A minibinder against the GST C-terminal domain of rice IN2-1 homolog B

The site posed a problem of mixed chemistry: a largely helical surface on which nonpolar side chains lay among acidic and basic ones. A binder had to cover the greasy parts while giving nearby charges suitable partners. The target was the GST C-terminal domain of Protein IN2-1 homolog B from Oryza sativa subsp. japonica. All structures and binding changes described here were computed predictions, not observations.

Target sequence: DSEKQQFAEELLAYTDAFNKASYSSIVAKGDVCDEAVAALDKIEAALSKFNDGPFFLGQFSLVDIAYVPFIERFQIFFSGIKNYDITKGRPNLQKFIEEVNKIHAYTETKQDPQFLLEHTKKRL

Starting binder sequence: MENEVKEEVIRRIERLIEKEKDPEVKNQLKTRLSLLKATPVTNEKVKRLLRLAMKKYEKMVKNFHR

Predicted structure:
Amino acid sequence: DSEKQQFAEELLAYTDAFNKASYSSIVAKGDVCDEAVAALDKIEAALSKFNDGPFFLGQFSLVDIAYVPFIERFQIFFSGIKNYDITKGRPNLQKFIEEVNKIHAYTETKQDPQFLLEHTKKRL
Amino acid sequence: MENEVKEEVIRRIERLIEKEKDPEVKNQLKTRLSLLKATPVTNEKVKRLLRLAMKKYEKMVKNFHR
């Protein structure tokens, strides 16, 4: 499926920019920055590209593996540091998170959200 | 059963986990490893994605330590 393959490669390439925009906003003073909002909106839109499931390519793939740890952390960090819920107004992202949390291979590795938040605050 | 690219990437991630001292970065790699082990890698297009993903994982580790 060449359309899904091309989109997958584009999404993997975007991980650098997504991560940079989001972390830069988390470490900066003040409210969530426009660049992070735009990055989250881009992810929300990307999750609507295919109709055959809730993941980036519809069905679970290597692209989701690349994004899951970042999305998990940004939900925790934006909520705890910026009082910003990344899923509000982003129903595709909310569904993605709900469905990933049904995967045993993911949930067995989840870290305590409080630990992750405190660890990140220490690095700020 | 496992293809050689998947096994190679698994070994590379395991080496990154072993030497990583930051528990947050180590956990990110463990999550990716666990999900990768559960994900079929069956054709050349998926193998290409796996190689690209591995490059991103290595870069993300370097970026966290800058």

This 66-residue minibinder met the target mainly through its second and third helices. It served as the first template, the best design so far, on which each candidate was built and against which it was compared.

The first candidate was Lys30Ile + Arg32Glu. In the binder's second helix, Lys30 grazed target Thr109, while Arg32 lay against target Ile65 and Pro69 and hydrogen-bonded to the Ala66 backbone. In terms of predicted binding, the pair made the binder far inferior to the template. Neither new residue held a steady contact. Glutamate cannot donate arginine's hydrogen bond, a plausible cause, though the substitutions were not separated.

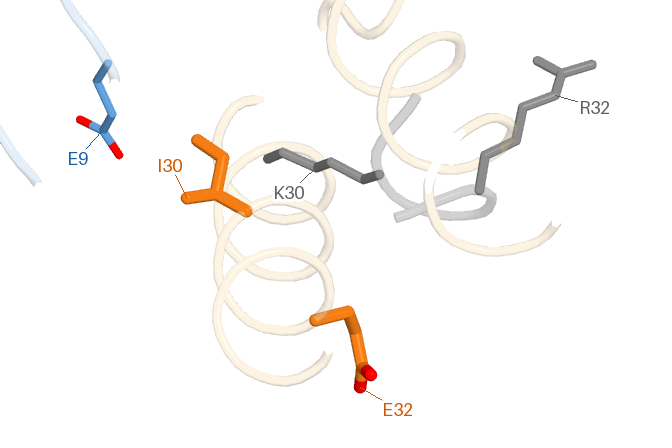
Arg32Glu and Lys30Ile near target Glu9, with the old binder overlaid on the new pose, old side chains in gray, new ones in orange and target residues in blue. Throughout, dashed lines are the polar contacts of just the one model drawn; the description keeps to bonds found in a majority of the models.

Asn27Ala + Arg32Pro + Lys45Trp again replaced Arg32. Binder Asn27 had hydrogen-bonded to target Arg73 and the Thr109 backbone, and Lys45, in the third helix, had packed against target Gln5 and bonded to it through its own backbone. With these substitutions, binding would probably be compromised. The hydrogen bonds disappeared at all three positions, although Trp45 still touched target Gln5. Proline may also have strained the second helix.

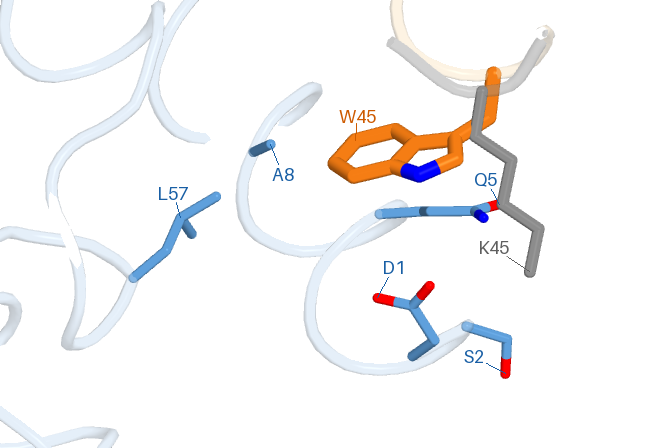
Lys45Trp beside target Ser2, Gln5 and Ala8.

Next came Thr39Ser + Leu49Ile + Phe64Leu. The binder's loop residue Thr39 skimmed target Phe60, Leu62 and Ile65; Leu49 rested on target Gln5, Ala8, Glu9 and Leu12; and Phe64 met target Tyr23. When these were introduced, predicted binding declined sharply. Ser39 and Leu64 changed little, but Ile49 exchanged target Ala8 and Leu12 for Leu62, and other third-helix contacts loosened. Isoleucine's branching near the backbone may have seated that helix poorly.

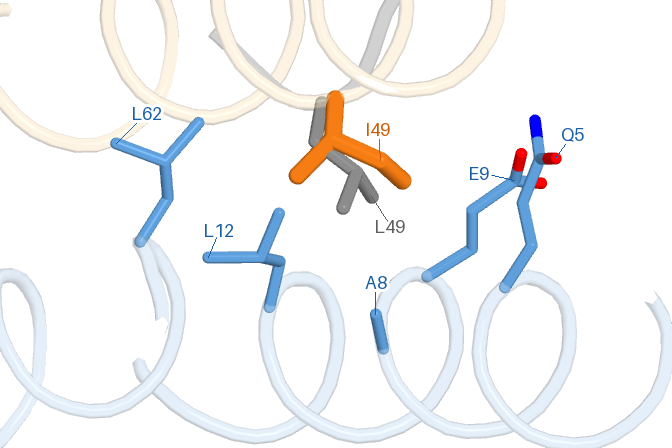
Leu49Ile among target Gln5, Ala8, Glu9, Leu12 and Leu62.

Gln28Glu + Leu36Gly altered the second helix, where Gln28 leaned on target Pro69 and Arg73 and Leu36 brushed target Leu62 and Ile65. The pair presumably made a much weaker binder than the template. The pose changed, and neither position kept a steady contact. Glycine may have destabilized the helix, or a charge may have been unwelcome beside the target's proline.

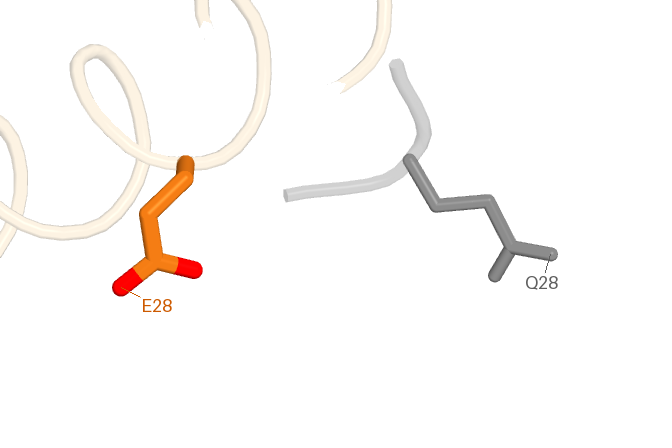
Gln28Glu, with the old binder overlaid on the new pose and no target residue close enough to draw.

Leu35Tyr + Leu36Met + Ala53Ile changed the peripheral Leu36 along with Leu35, which nestled among target Phe60, Ile65, Ala105 and Tyr106, and Ala53, which faced target Leu12. Binding would probably be severely compromised. No reliable pose emerged, so the new contacts could not be read. Crowding by the larger side chains at 35 and 53 was only a guess.

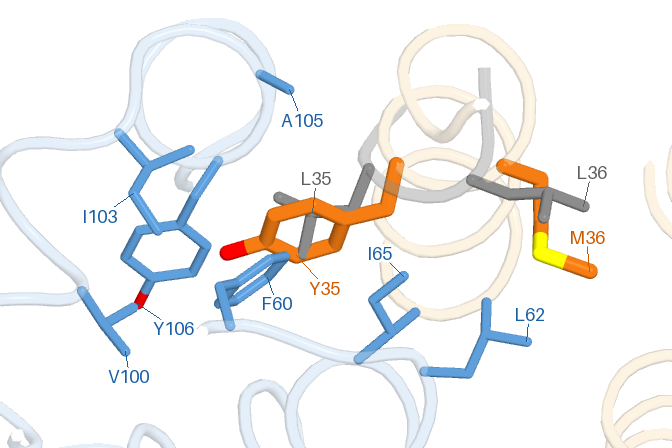
Leu35Tyr and Leu36Met near target Phe60, Leu62, Ile65 and Tyr106.

Arg32Lys + Leu36Met replaced the binder's hydrogen-bond donor to target Ala66 and the leucine bordering target Leu62 and Ile65. On their introduction, modelled binding fell steeply. The binder sat differently, with neither new residue steadily engaged. Positive charge at 32 was apparently not enough, perhaps because lysine lacks arginine's broad guanidinium group, although Met36 could also have been responsible.

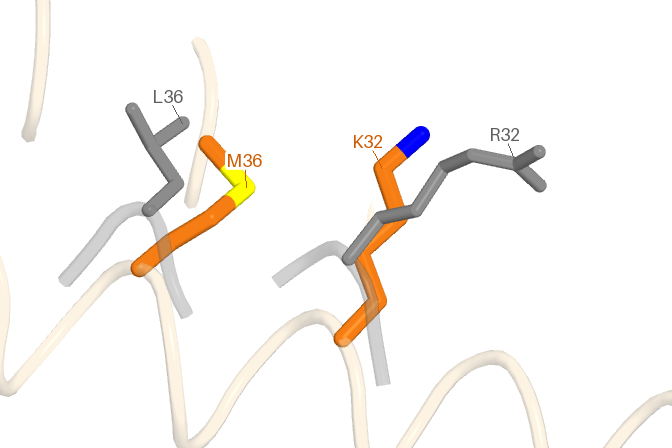
Arg32Lys and Leu36Met, with the old binder overlaid on the new pose and no target residue near enough to draw.

Lys45Gln + Lys56Pro acted on the third helix, where Lys45 held target Gln5 and Lys56 lay on target Ala13 and formed a salt bridge with Asp16. For binding, this candidate was presumably far inferior to the template. Gln45 made only glancing contact and Pro56 nothing lasting. Proline removed the charge and probably disturbed the helix, consistent with binder Leu49 slipping off target Gln5 and Glu9.

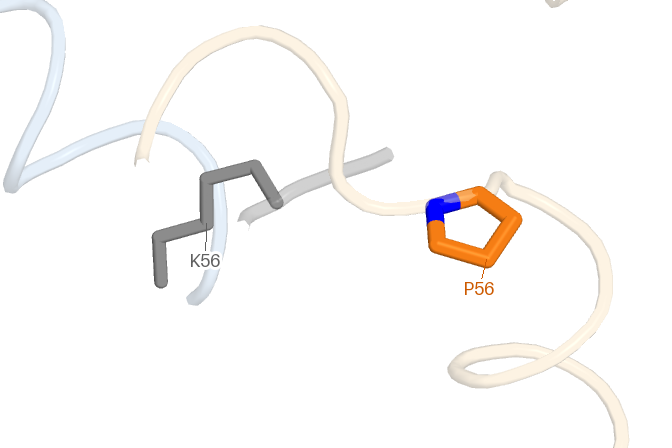
Lys56Pro, with the old binder overlaid on the new pose and no target residue within drawing range.

Arg48Tyr + Leu50Phe + Leu52Phe put aromatic rings on the same helix. Arg48 had been salt-bridged to target Glu9, Leu52 had packed against that glutamate, and Leu50 had touched target Leu62. Binding would probably suffer greatly. In a changed pose, Phe50 occupied the target patch around Phe60, Ile65 and Tyr106 that binder Leu35 covered in the template, while Tyr48 and Phe52 found no stable partner. One well-packed ring seemingly could not replace the original arrangement.

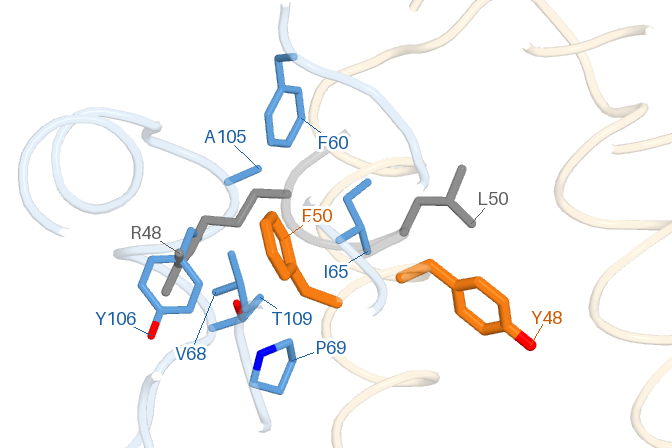
Leu50Phe and Arg48Tyr, with the old binder overlaid on the new pose, near target Phe60, Ile65 and Tyr106.

Thr31Met + Ser34Thr + Ala38Phe returned to the second helix. Thr31 touched target Pro69 and Tyr106 and hydrogen-bonded to Thr109; Ser34 bonded to target Glu108 and the Ala105 backbone; Ala38 just reached target Ala105. With these in the template, predicted binding declined. All three new residues packed against the target, but the hydrogen bonds were gone, even with threonine's hydroxyl at 34. Added nonpolar contact apparently did not compensate.

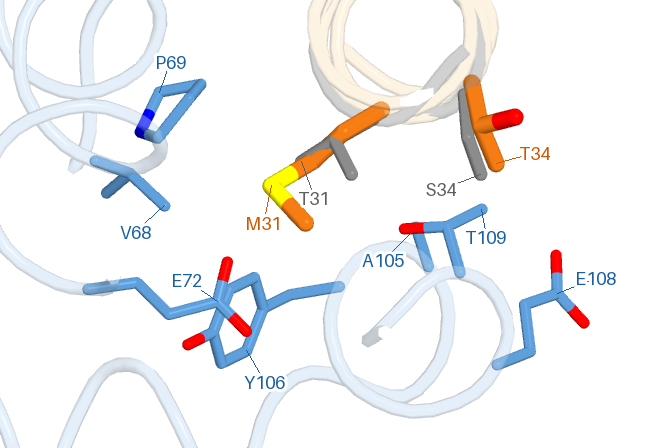
Thr31Met and Ser34Thr beside target Pro69, Ala105, Glu108 and Thr109.

Leu35Val + Leu36Tyr shrank the binder residue set among target Phe60, Ile65, Ala105 and Tyr106 and enlarged its lightly engaged neighbor. The result was presumably a far poorer binder than the template. Val35 no longer reached target Ala105, and Tyr36 settled against target Leu62 and Ile65. Farther away, binder Asp22 and Pro23 lost target His119 and Phe115, respectively, suggesting that the redistributed bulk had shifted the helix.

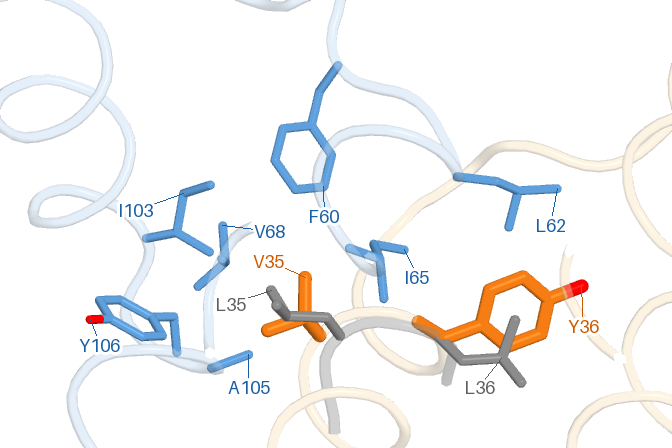
Leu35Val and Leu36Tyr among target Phe60, Leu62, Ile65, Ala105 and Tyr106.

Gln28Phe + Arg32Thr + Arg48Lys replaced the binder's two residues flanking target Pro69, along with its salt-bridge partner for target Glu9. If these were made, binding would probably be impaired. Phe28 added contact with target Phe70 and Lys48 preserved the salt bridge, but Thr32 scarcely reached the surface and made no bond to target Ala66. That loss was the likeliest cause, since every candidate replacing Arg32 had fared worse, though always with other substitutions.

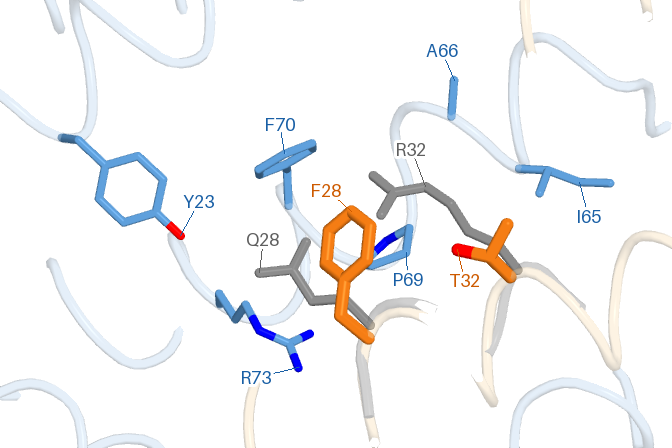
Gln28Phe and Arg32Thr near target Ile65, Ala66, Pro69, Phe70 and Arg73.

Leu35Ile + Ala53Glu concerned the binder's leucine on the target's Phe60 and Tyr106 patch and its alanine facing target Leu12. Computed binding declined when they were introduced. Ile35 kept leucine's partners, while Glu53 added target Leu62 and a hydrogen bond to the Val63 backbone. However, binder Tyr57 lost target Ala66. A larger, charged residue between target leucines may have displaced the third helix.

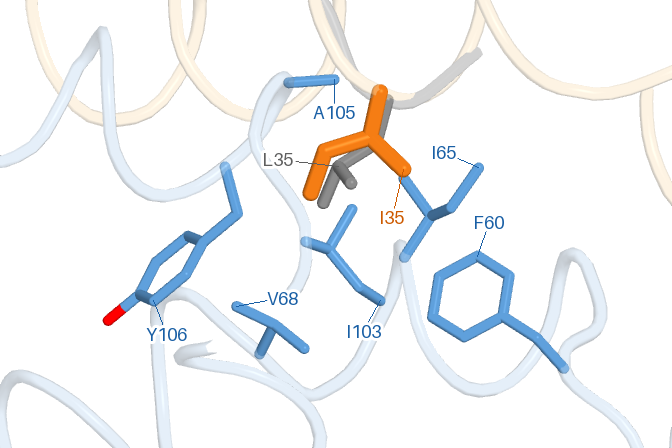
Leu35Ile among target Phe60, Ile65, Ala105 and Tyr106.

Asn3Ser + Lys56Arg paired a binder loop position lacking steady target contact with the lysine that met target Ala13 and Asp16. In terms of binding, the pair presumably made the binder superior, and it became the new template. Arg56 kept the salt bridge and packed against target Leu12, while Ser3 remained unengaged. Arginine's reach and flat charged group probably suited this junction of acidic and greasy surface, though an indirect effect of Ser3 was not excluded.

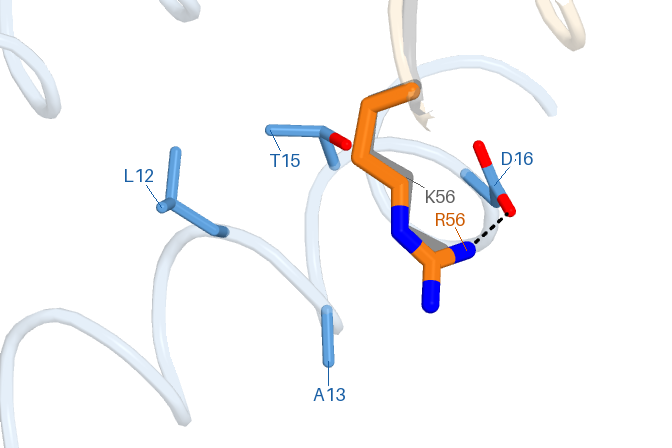
Lys56Arg beside target Leu12, Ala13 and Asp16.

Glu24Asp + Asn27Gln + Leu50Ala was built on that template. Glu24 formed a salt bridge with target Arg73 and touched His119; Asn27 bonded to target Arg73 and the Thr109 backbone; Leu50 lay on target Leu62. With these changes, binding would probably be improved, and all three were carried forward. Asp24 retained the salt bridge and packed against target Leu116. Gln27 kept the backbone bond but released target Arg73. Ala50 withdrew to a light touch as binder Leu49 took up target Leu62. The helices may have seated more closely, but no single substitution could be credited.

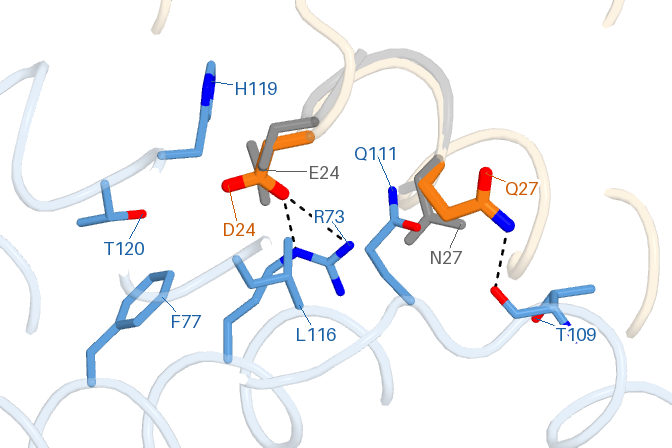
Glu24Asp and Asn27Gln near target Arg73, Thr109, Gln111 and Leu116.

Asp24Glu + Arg56Gln changed the template's salt-bridge partners for target Arg73 and Asp16. When both were introduced, predicted binding dropped greatly. Glu24 still paired with target Arg73 but left Leu116, and binder Pro23 lost target Phe115 and His119. Neutral Gln56 only brushed target Leu12 and Thr15. Because glutamate at 24 had served in earlier templates, the missing salt bridge at 56 seemed the stronger explanation.

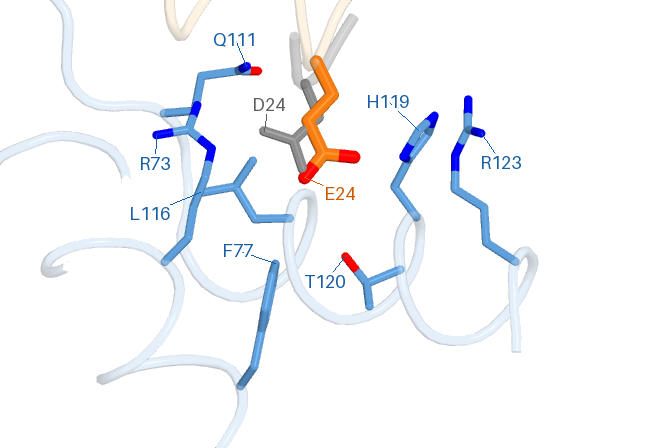
Asp24Glu near target Arg73, Leu116 and His119.

Asp24His + Gln27Tyr + Ala53Arg replaced the binder's acid facing target Arg73, its amide bonded to the target Thr109 backbone, and its alanine against target Leu12. This candidate was presumably a far weaker binder than the template. Its pose was too uncertain for contacts to explain the result, though losing the acid and adding bulk were both plausible causes.

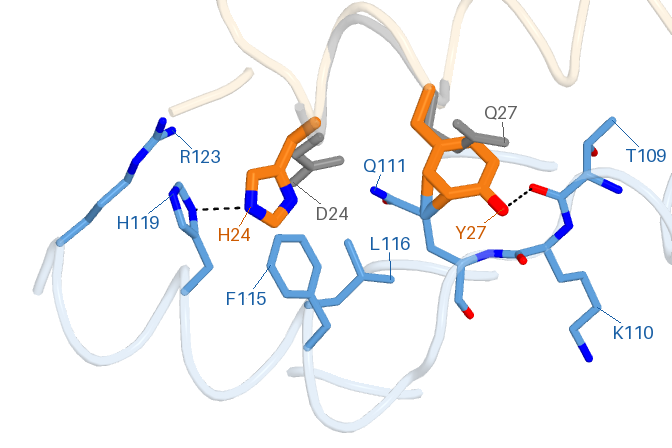
Asp24His and Gln27Tyr near target Thr109, Gln111, Phe115 and His119.

The best design overall therefore carried Asn3Ser + Glu24Asp + Asn27Gln + Leu50Ala + Lys56Arg. It was predicted to bind better than the starting design, with a confidently modelled interface.

Final binder sequence: MESEVKEEVIRRIERLIEKEKDPDVKQQLKTRLSLLKATPVTNEKVKRLARLAMKRYEKMVKNFHR

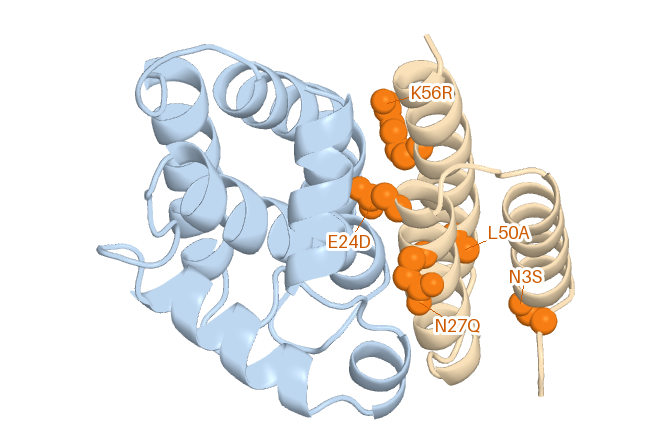
The final complex, with the target in pale blue, the binder in pale orange and side chains differing from the start as orange spheres.

Although substitutions were never tested singly, the predictions favored a nonpolar center bordered by matched polar groups. On the binder's second helix, they favored leucine at 35 on target Phe60, Ile65, Ala105 and Tyr106, arginine at 32 reaching the target Ala66 backbone, and the small hydroxyl residues Thr31 and Ser34 bonding to target Thr109 and Glu108. An acid at 24 suited target Arg73, with aspartate in the best design, and an amide at 27 suited the target Thr109 backbone.

On the third helix, the predictions favored leucine at 49 and alanine at 53 against target Leu12, with positive charges at 48 for target Glu9 and at 56, preferably arginine, for target Asp16. Position 50 tolerated a small side chain. They disfavored candidates that put proline or glycine into the binding helices, replaced Arg32 or Leu36, reshaped Leu35, enlarged Ala53, or traded salt bridges and hydrogen bonds for bulk.